The starting design is a 64-residue minibinder that lays two helices against the DNA-binding protein H-NS from Morganella morganii. All structures and outcomes here are model predictions, and none is an experimental result.

Target sequence: MSELTKEQEYEIVSSTLSSLTSLRRFCNSKSYDWLEEVNEKLMGLIDERREDEEKRKAELEEIESRRLKVIAFAEELGLSPDQLTVSVFELEQQPGKKVKSKKNNKPKYRFTDPDTGKTETWTGQGRKKKGLQKLLDAGHSIEEFLIETDNSNKDS

Starting binder: SNMTLKEKLDEGIDNAIVFIKKLKRILSDLSESEEERRKAIREAIDTAEDILELYIEDKAELEQ

Co-folded model of the target and the binder:
Amino acid sequence: MSELTKEQEYEIVSSTLSSLTSLRRFCNSKSYDWLEEVNEKLMGLIDERREDEEKRKAELEEIESRRLKVIAFAEELGLSPDQLTVSVFELEQQPGKKVKSKKNNKPKYRFTDPDTGKTETWTGQGRKKKGLQKLLDAGHSIEEFLIETDNSNKDS
Amino acid sequence: SNMTLKEKLDEGIDNAIVFIKKLKRILSDLSESEEERRKAIREAIDTAEDILELYIEDKAELEQ
Repeated sequence: MSELTKEQEYEIVSSTLSSLTSLRRFCNSKSYDWLEEVNEKLMGLIDERREDEEKRKAELEEIESRRLKVIAFAEELGLSPDQLTVSVFELEQQPGKKVKSKKNNKPKYRFTDPDTGKTETWTGQGRKKKGLQKLLDAGHSIEEFLIETDNSNKDS
Repeated sequence: SNMTLKEKLDEGIDNAIVFIKKLKRILSDLSESEEERRKAIREAIDTAEDILELYIEDKAELEQ
């Protein structure tokens, strides 16, 4: 193939870098100065992401702590122990892609604001909109407002 | 014991929804003079809703 797509180029790079054997072979083909320059660039990029990743992990740890407190509170109220049964850490075991994709602009929920009558959307990130919160308070479940993605399956 | 993440999330969403409804019912039965108890339940609802949102987001990413 004389031409590669960007996706194909990134896949090749990823395969080369992710194996110690292939990484060593690649690095042996480069000058020391070139390797030092690439290392400095990569460390800078890691530092940029480390701040975001640490913040994200701290937020998840806080939510997990709150989850455990709510479970204990539910037991004090005499409610079933089957509350909030999936730990935040079980969700974290998925590929890290989910956190990165949360910055996308795609709406996840669509609802009609009961005060204005207008249809609104929400990305699922940040505070819930007042109209959506009001619908949940009225007894609706948030799953009712999920936007289905009927164009997500291009491969099959 | 061998449930997939999808199956755990389906159950977790259902249980979280029921739990939130129970807490909202308890909150609605409290008088305005029970401010500390109302605050504690409101905080529990907020936490449960945050966690429900995480379950729904992960289920949506699994997309079948």

Binder helix 2 runs along a target helix, with A40, I41 and A44 against target F73, T47 and D50 at target R66, and I51 among target I63, R67 and L84. Binder Y55 hydrogen-bonds to the backbone of the target loop at L84 and V86. From helix 1, binder F19 nestles against target V70, A74, L79, Q83 and L84. Mutations are always in the binder, and each mutant is compared with its parent, the best design so far.

What I51F does, basically, is boost predicted binding. The ring meets the same target residues as the isoleucine, I63, R67 and L84, and may fill the space between them better. The binder shifts, its A48 and L54 easing off target L84 and I63 respectively. This mutant becomes the parent.

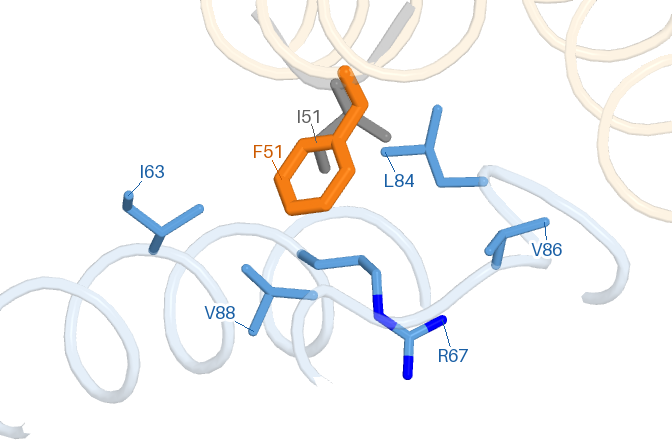
I51F by target I63, R67 and L84, with the old side chain gray (overlaid on the new pose), the new one orange and target residues blue. Here and below, any dashes link polar atoms that lie close in one sampled model; the description keeps to bonds found in a majority of the models.

Put simply, K8R, L9F, K24E and A44L together are predicted to make the binder stick far less tightly. No reliable pose emerges. In the parent, binder K8 pairs with target E90, L9 touches target V86, and K24 has no stable partner. Binder A44 lies against target V70 and F73, where leucine may be too bulky, though its effect is not isolated.

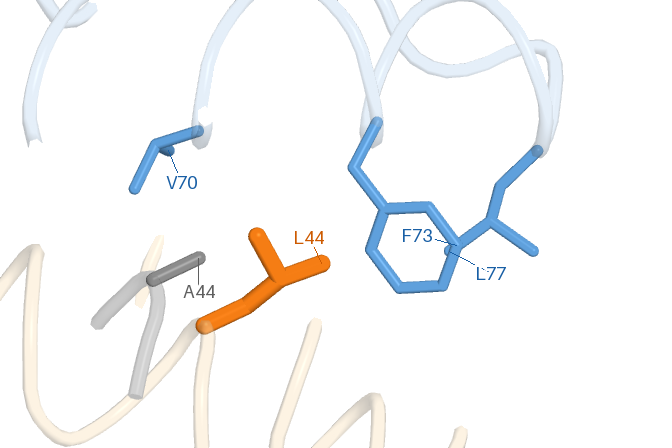
A44L with target V70, F73 and L77.

L23M with F51W weakens predicted binding. Methionine turns a glancing contact with target L77 into a firmer one, and tryptophan keeps the phenylalanine's partners while reaching target S87 and V88. The added contact does not explain the decline, and either mutation could be responsible.

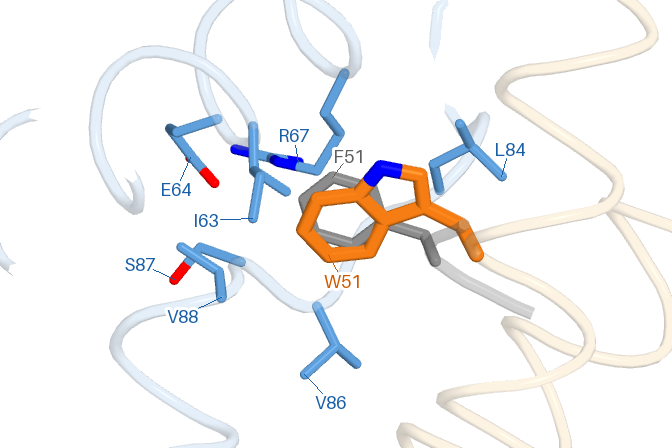
F51W with target I63, R67, L84, S87 and V88.

For F19Y, predicted affinity declines from the parent. Tyrosine keeps the packing against target V70, A74, L79 and Q83 and adds a hydrogen bond to the V70 backbone. Burying a hydroxyl in this largely nonpolar pocket may cost more than the bond repays.

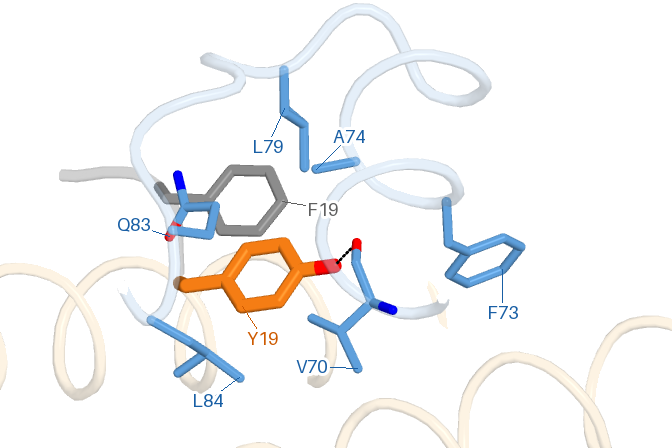
F19Y with target V70, A74, L79 and Q83.

The predicted outcome of F19Y with A44G is a much less stable complex. Tyrosine packs as before but lacks its hydrogen bond, and glycine gives up alanine's contact with target V70 and F73. Binder F51 gains target V88, and binder E61 pairs with target K97. Since F19Y alone costs less, A44G likely adds to the damage, by removing a snug methyl group or loosening the helix.

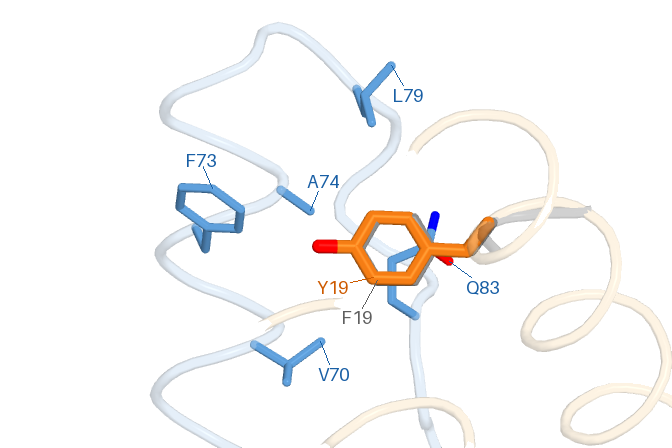
F19Y with target V70, A74, L79 and Q83, the old binder overlaid on the new pose.

What N15S, I41V, A44R and Y55M do together is sharply reduce predicted binding. The model cannot place this mutant reliably. Binder N15 only grazes the target in the parent, but the other mutations shorten or enlarge side chains against target F73 and remove the tyrosine hydroxyl that can bond to the target loop. Any of these could matter.

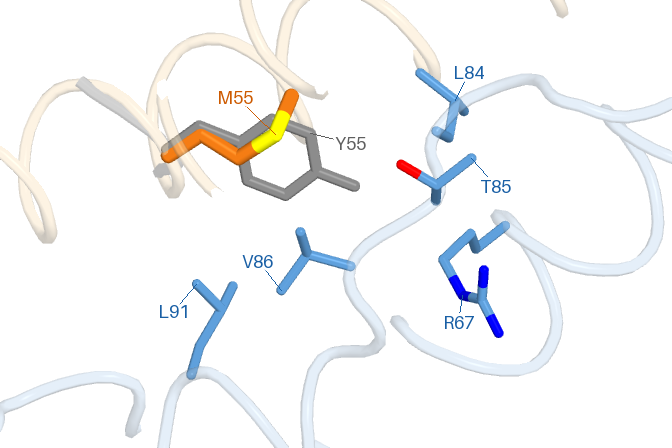
Y55M with target L84, V86 and L91, the mutant overlaid on the parent's pose.

Put simply, L23E with R42N is expected to leave the binder sticking far less tightly. Its pose is uncertain. Binder R42 has no lasting contact in the parent, while L23 sits at the edge of target L77 and L79. A charge beside those leucines is a plausible cause, as is disturbance of the binder's own fold.

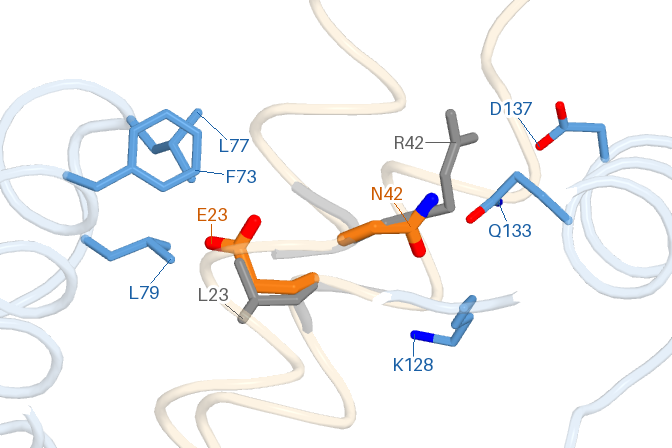
L23E and R42N with target F73, L77, L79 and Q133, the mutant overlaid on the parent's pose.

E53M has essentially no effect on predicted binding. The pose moves, but neither glutamate nor methionine holds a contact with the target, which fits the result. The parent stays.

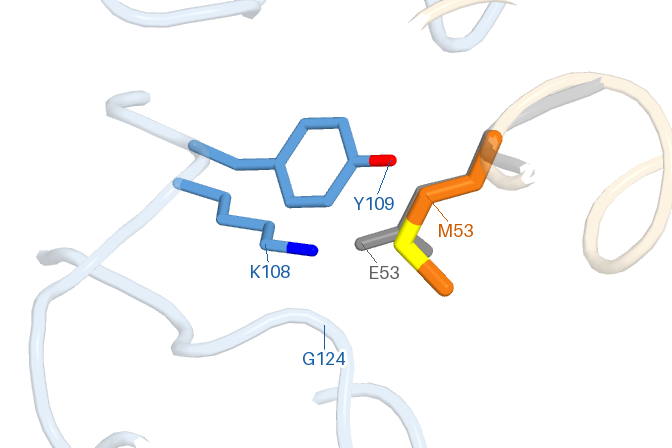
E53M with target K108, Y109 and G124, the old binder overlaid on the new pose.

For N15F, T47P, A48M and E61K together, predicted affinity falls far below the parent's. There is no dependable pose. Binder N15, A48 and E61 only brush the target in the parent, whereas T47 hydrogen-bonds to target R66 and rests on V70. Proline would remove that bond and could kink helix 2, making it the leading suspect.

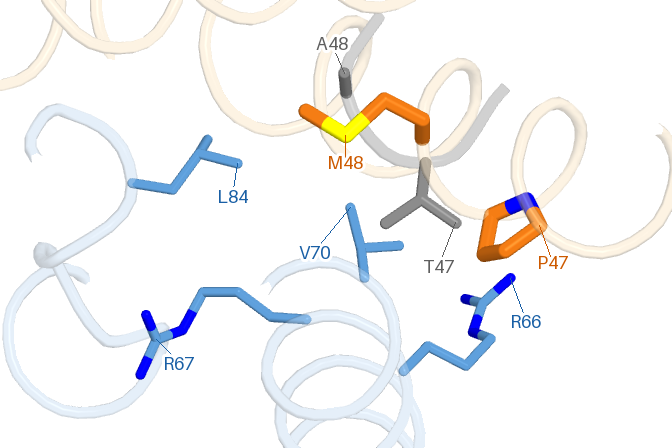
T47P and A48M with target R66, R67, V70 and L84.

The predicted outcome of L9S, K22R, L54M and L62K is a strongly destabilized complex. Binder positions 9 and 62 let go of target V86 and Q94 respectively, and position 54 weakens its hold on target L91. In the shifted pose, binder R22 and I26 meet target L79 and N15 bonds to target T85, but T47 loses its bond to target R66. The gains apparently cannot replace the lost leucine packing.

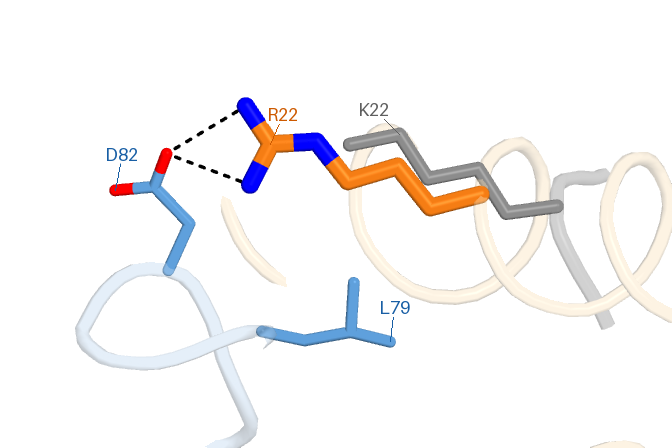
K22R with target L79 and D82.

What R38S, A48F, D50Y and F51I do as a set is greatly reduce predicted binding. Binder position 38 stays out of contact, and F48 reaches target R67, V70 and L84. Binder Y50 trades the salt bridge with target R66 for packing on I63, and the return to isoleucine at 51 undoes an earlier gain. The pose shifts, drawing binder N15 and I26 onto the target but breaking the bond from Y55 to target L84. The blame cannot be divided.

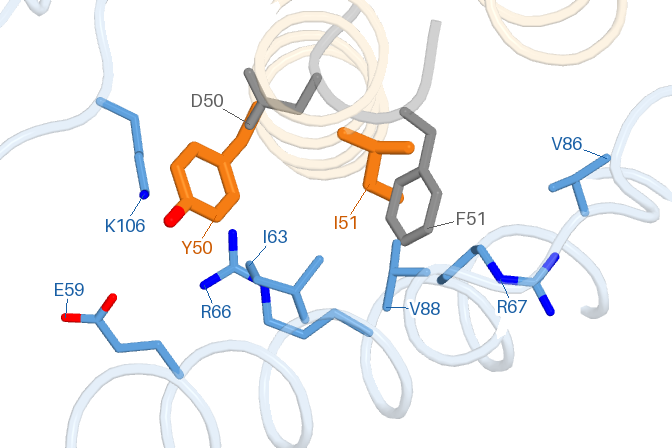
F51I and D50Y with target I63, R66, R67 and V88.

Put simply, with F19L, K39A, D46S and D58K the binder is expected to stick about as before. Leucine at 19 loses target V70, A74 and L79, keeping Q83 and adding L84. Lysine at 58 gives up the salt bridge with target K97 and bonds to the backbone of target L91. Binder positions 39 and 46 have little contact either way. The pose shifts and binder L54 reaches target V99, so gains and losses may cancel. The parent stays.

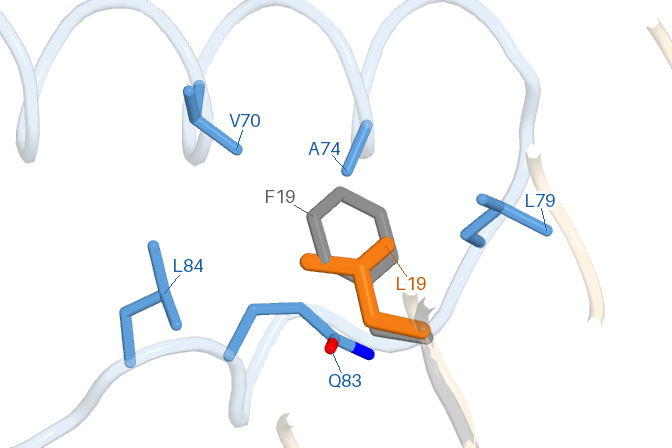
F19L with target V70, A74, L79, Q83 and L84, the old binder overlaid on the new pose.

F19Y with E57N weakens predicted binding. Tyrosine again bonds to the backbone of target V70, and binder position 57 has no firm contact before or after. The decline resembles that of F19Y alone, so the hydroxyl is probably explanation enough.

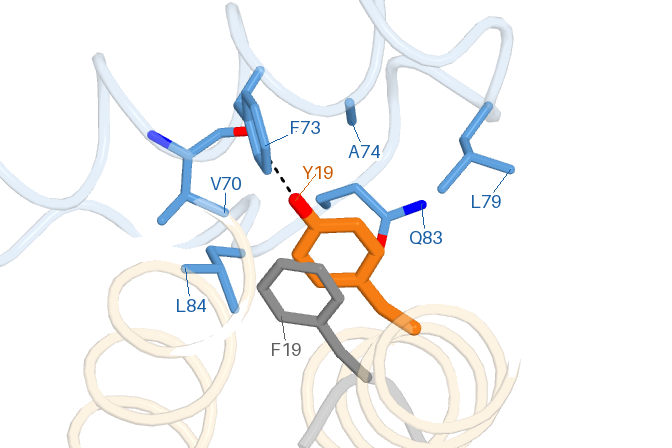
F19Y with target V70, F73, A74 and L79.

For D58L, predicted affinity drops below the parent's. Leucine still touches target L91 but cannot form aspartate's salt bridge with target K97. As the pose shifts, binder I26 gains target L79, but L9 leaves target V86, and Y55 loses target L91 and its bond to target L84. Position 58 seems to need a polar tip.

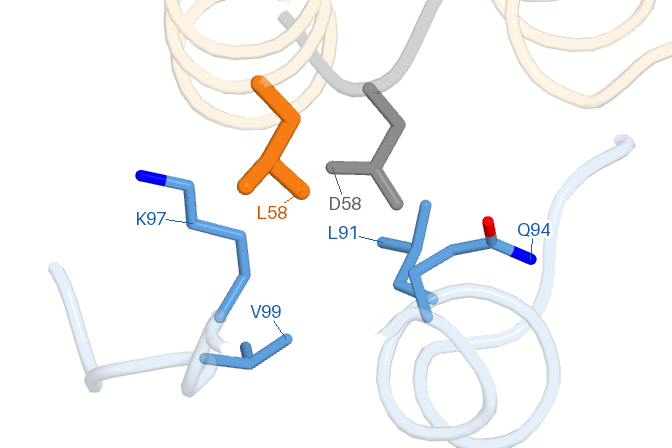
D58L with target L91, Q94, K97 and V99.

The predicted outcome of F19K with K22V is a far less stable complex. No trustworthy pose is found. Binder K22 only skims target L79 in the parent, so the likelier cause is replacing the ring at 19 with a charge among target V70, A74 and L79.

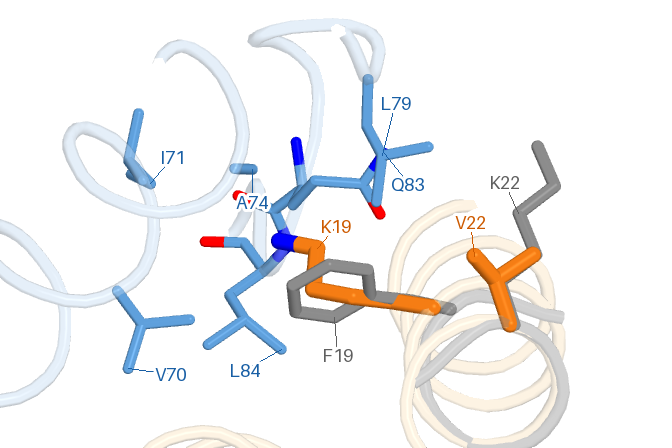
F19K and K22V with target V70, A74, L79 and L84, the mutant overlaid on the parent's pose.

What N15D with D58K does, basically, is boost predicted binding. Binder position 15 remains marginal, near target Q83. The lysine packs against target L91 and replaces the salt bridge to target K97 with a hydrogen bond to that residue's backbone, while a shift brings binder L54 onto target V99. A long chain with a polar tip seems to suit this spot, although neither mutation is tested alone. Both are carried forward in the new parent.

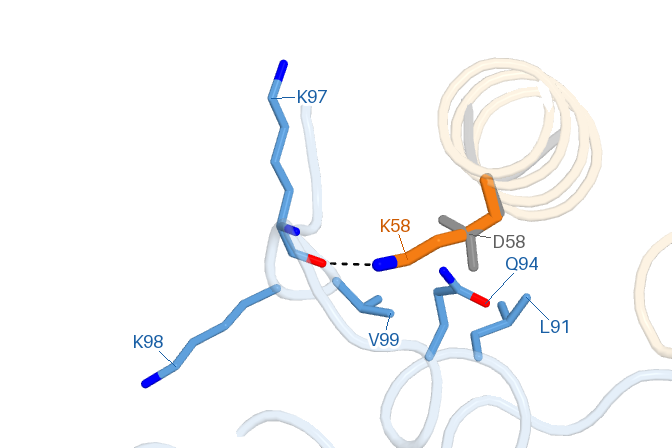
D58K with target L91, Q94, K97 and V99, the old binder overlaid on the new pose.

Put simply, L5F, R37L, K39E and T47I together are predicted to make the binder stick more tightly. Where L5 reaches only target Q94, phenylalanine also covers V86, E90 and L91. Binder position 37 exchanges a salt bridge with target E76 for packing on F73, I47 keeps threonine's contacts with target R66 and V70, and position 39 stays clear. Binder K8 takes over target V86 from L9, and L62 meets target P95. Broader nonpolar coverage is the likely benefit, and the whole set enters the parent.

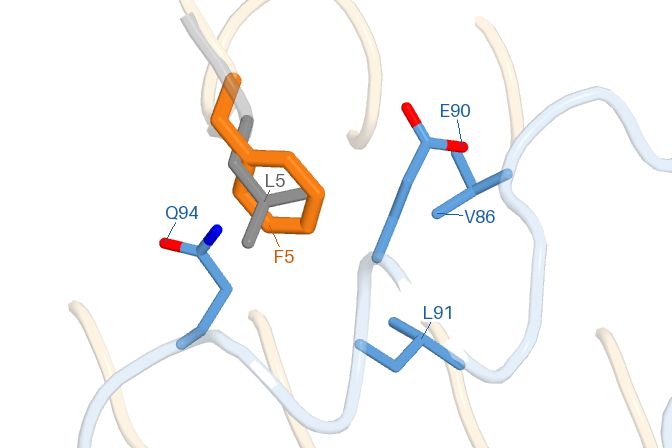
L5F with target V86, E90, L91 and Q94, the old binder overlaid on the new pose.

K8Y, L23Y, E35D and A40L together greatly weaken predicted binding. The pose is left unresolved. Tyrosine at 8 cannot keep the salt bridge with target E90, and larger side chains at 23 and 40 may crowd target L77 and F73. Binder E35 has no regular contact in the parent. No single cause can be picked out.

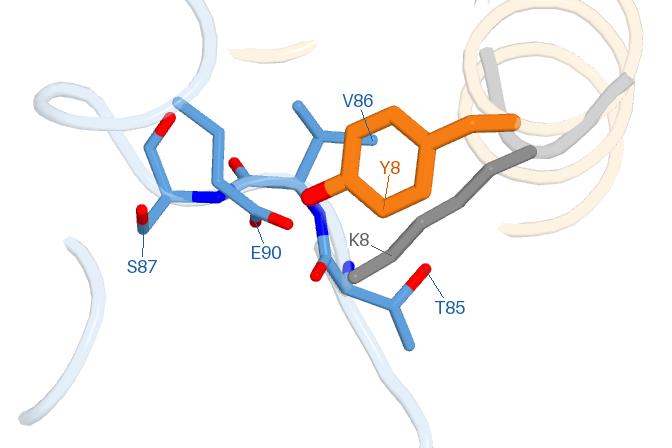
K8Y with target T85, V86, S87 and E90, the mutant overlaid on the parent's pose.

The best design overall carries L5F, N15D, R37L, K39E, T47I, F51F's ring from the I51F mutation, and D58K. It is predicted to bind far better than the start, with a confidently modelled interface.

Final binder: SNMTFKEKLDEGIDDAIVFIKKLKRILSDLSESEEELREAIREAIDIAEDFLELYIEKKAELEQ

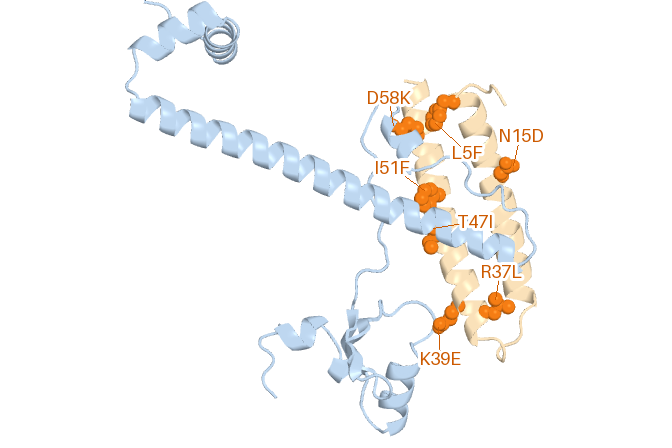
The final complex, with the target pale blue, the binder pale orange and side chains that differ from the start as orange spheres.

The predictions favor nonpolar cover along the target's helix and the loop after it. Phenylalanine suits binder position 51, against target I63, R67, L84 and V88, and position 19, against target V70, A74 and L79. Binder F5 over target V86 and L91, L37 on target F73 and I47 on target V70 extend that cover, though they are supported only as a group. Alanine appears to suit binder positions 40 and 44, close against target F73.

Around this core, the favored design keeps binder Y55 bonded to the target loop's backbone, and K58 packed on target L91 while bonding to the backbone at P95 and K97. Salt bridges line the rim: binder K8 with target E90, E43 with target K69, D50 with target R66, and E53 and E57 with target K102.

The predictions disfavor tyrosine at binder position 19, leucine at 58 and probably glycine at 44. On weaker evidence from combined mutations, they also argue against charge at 19 or 23, bulk at 40 or 44, and proline within helix 2.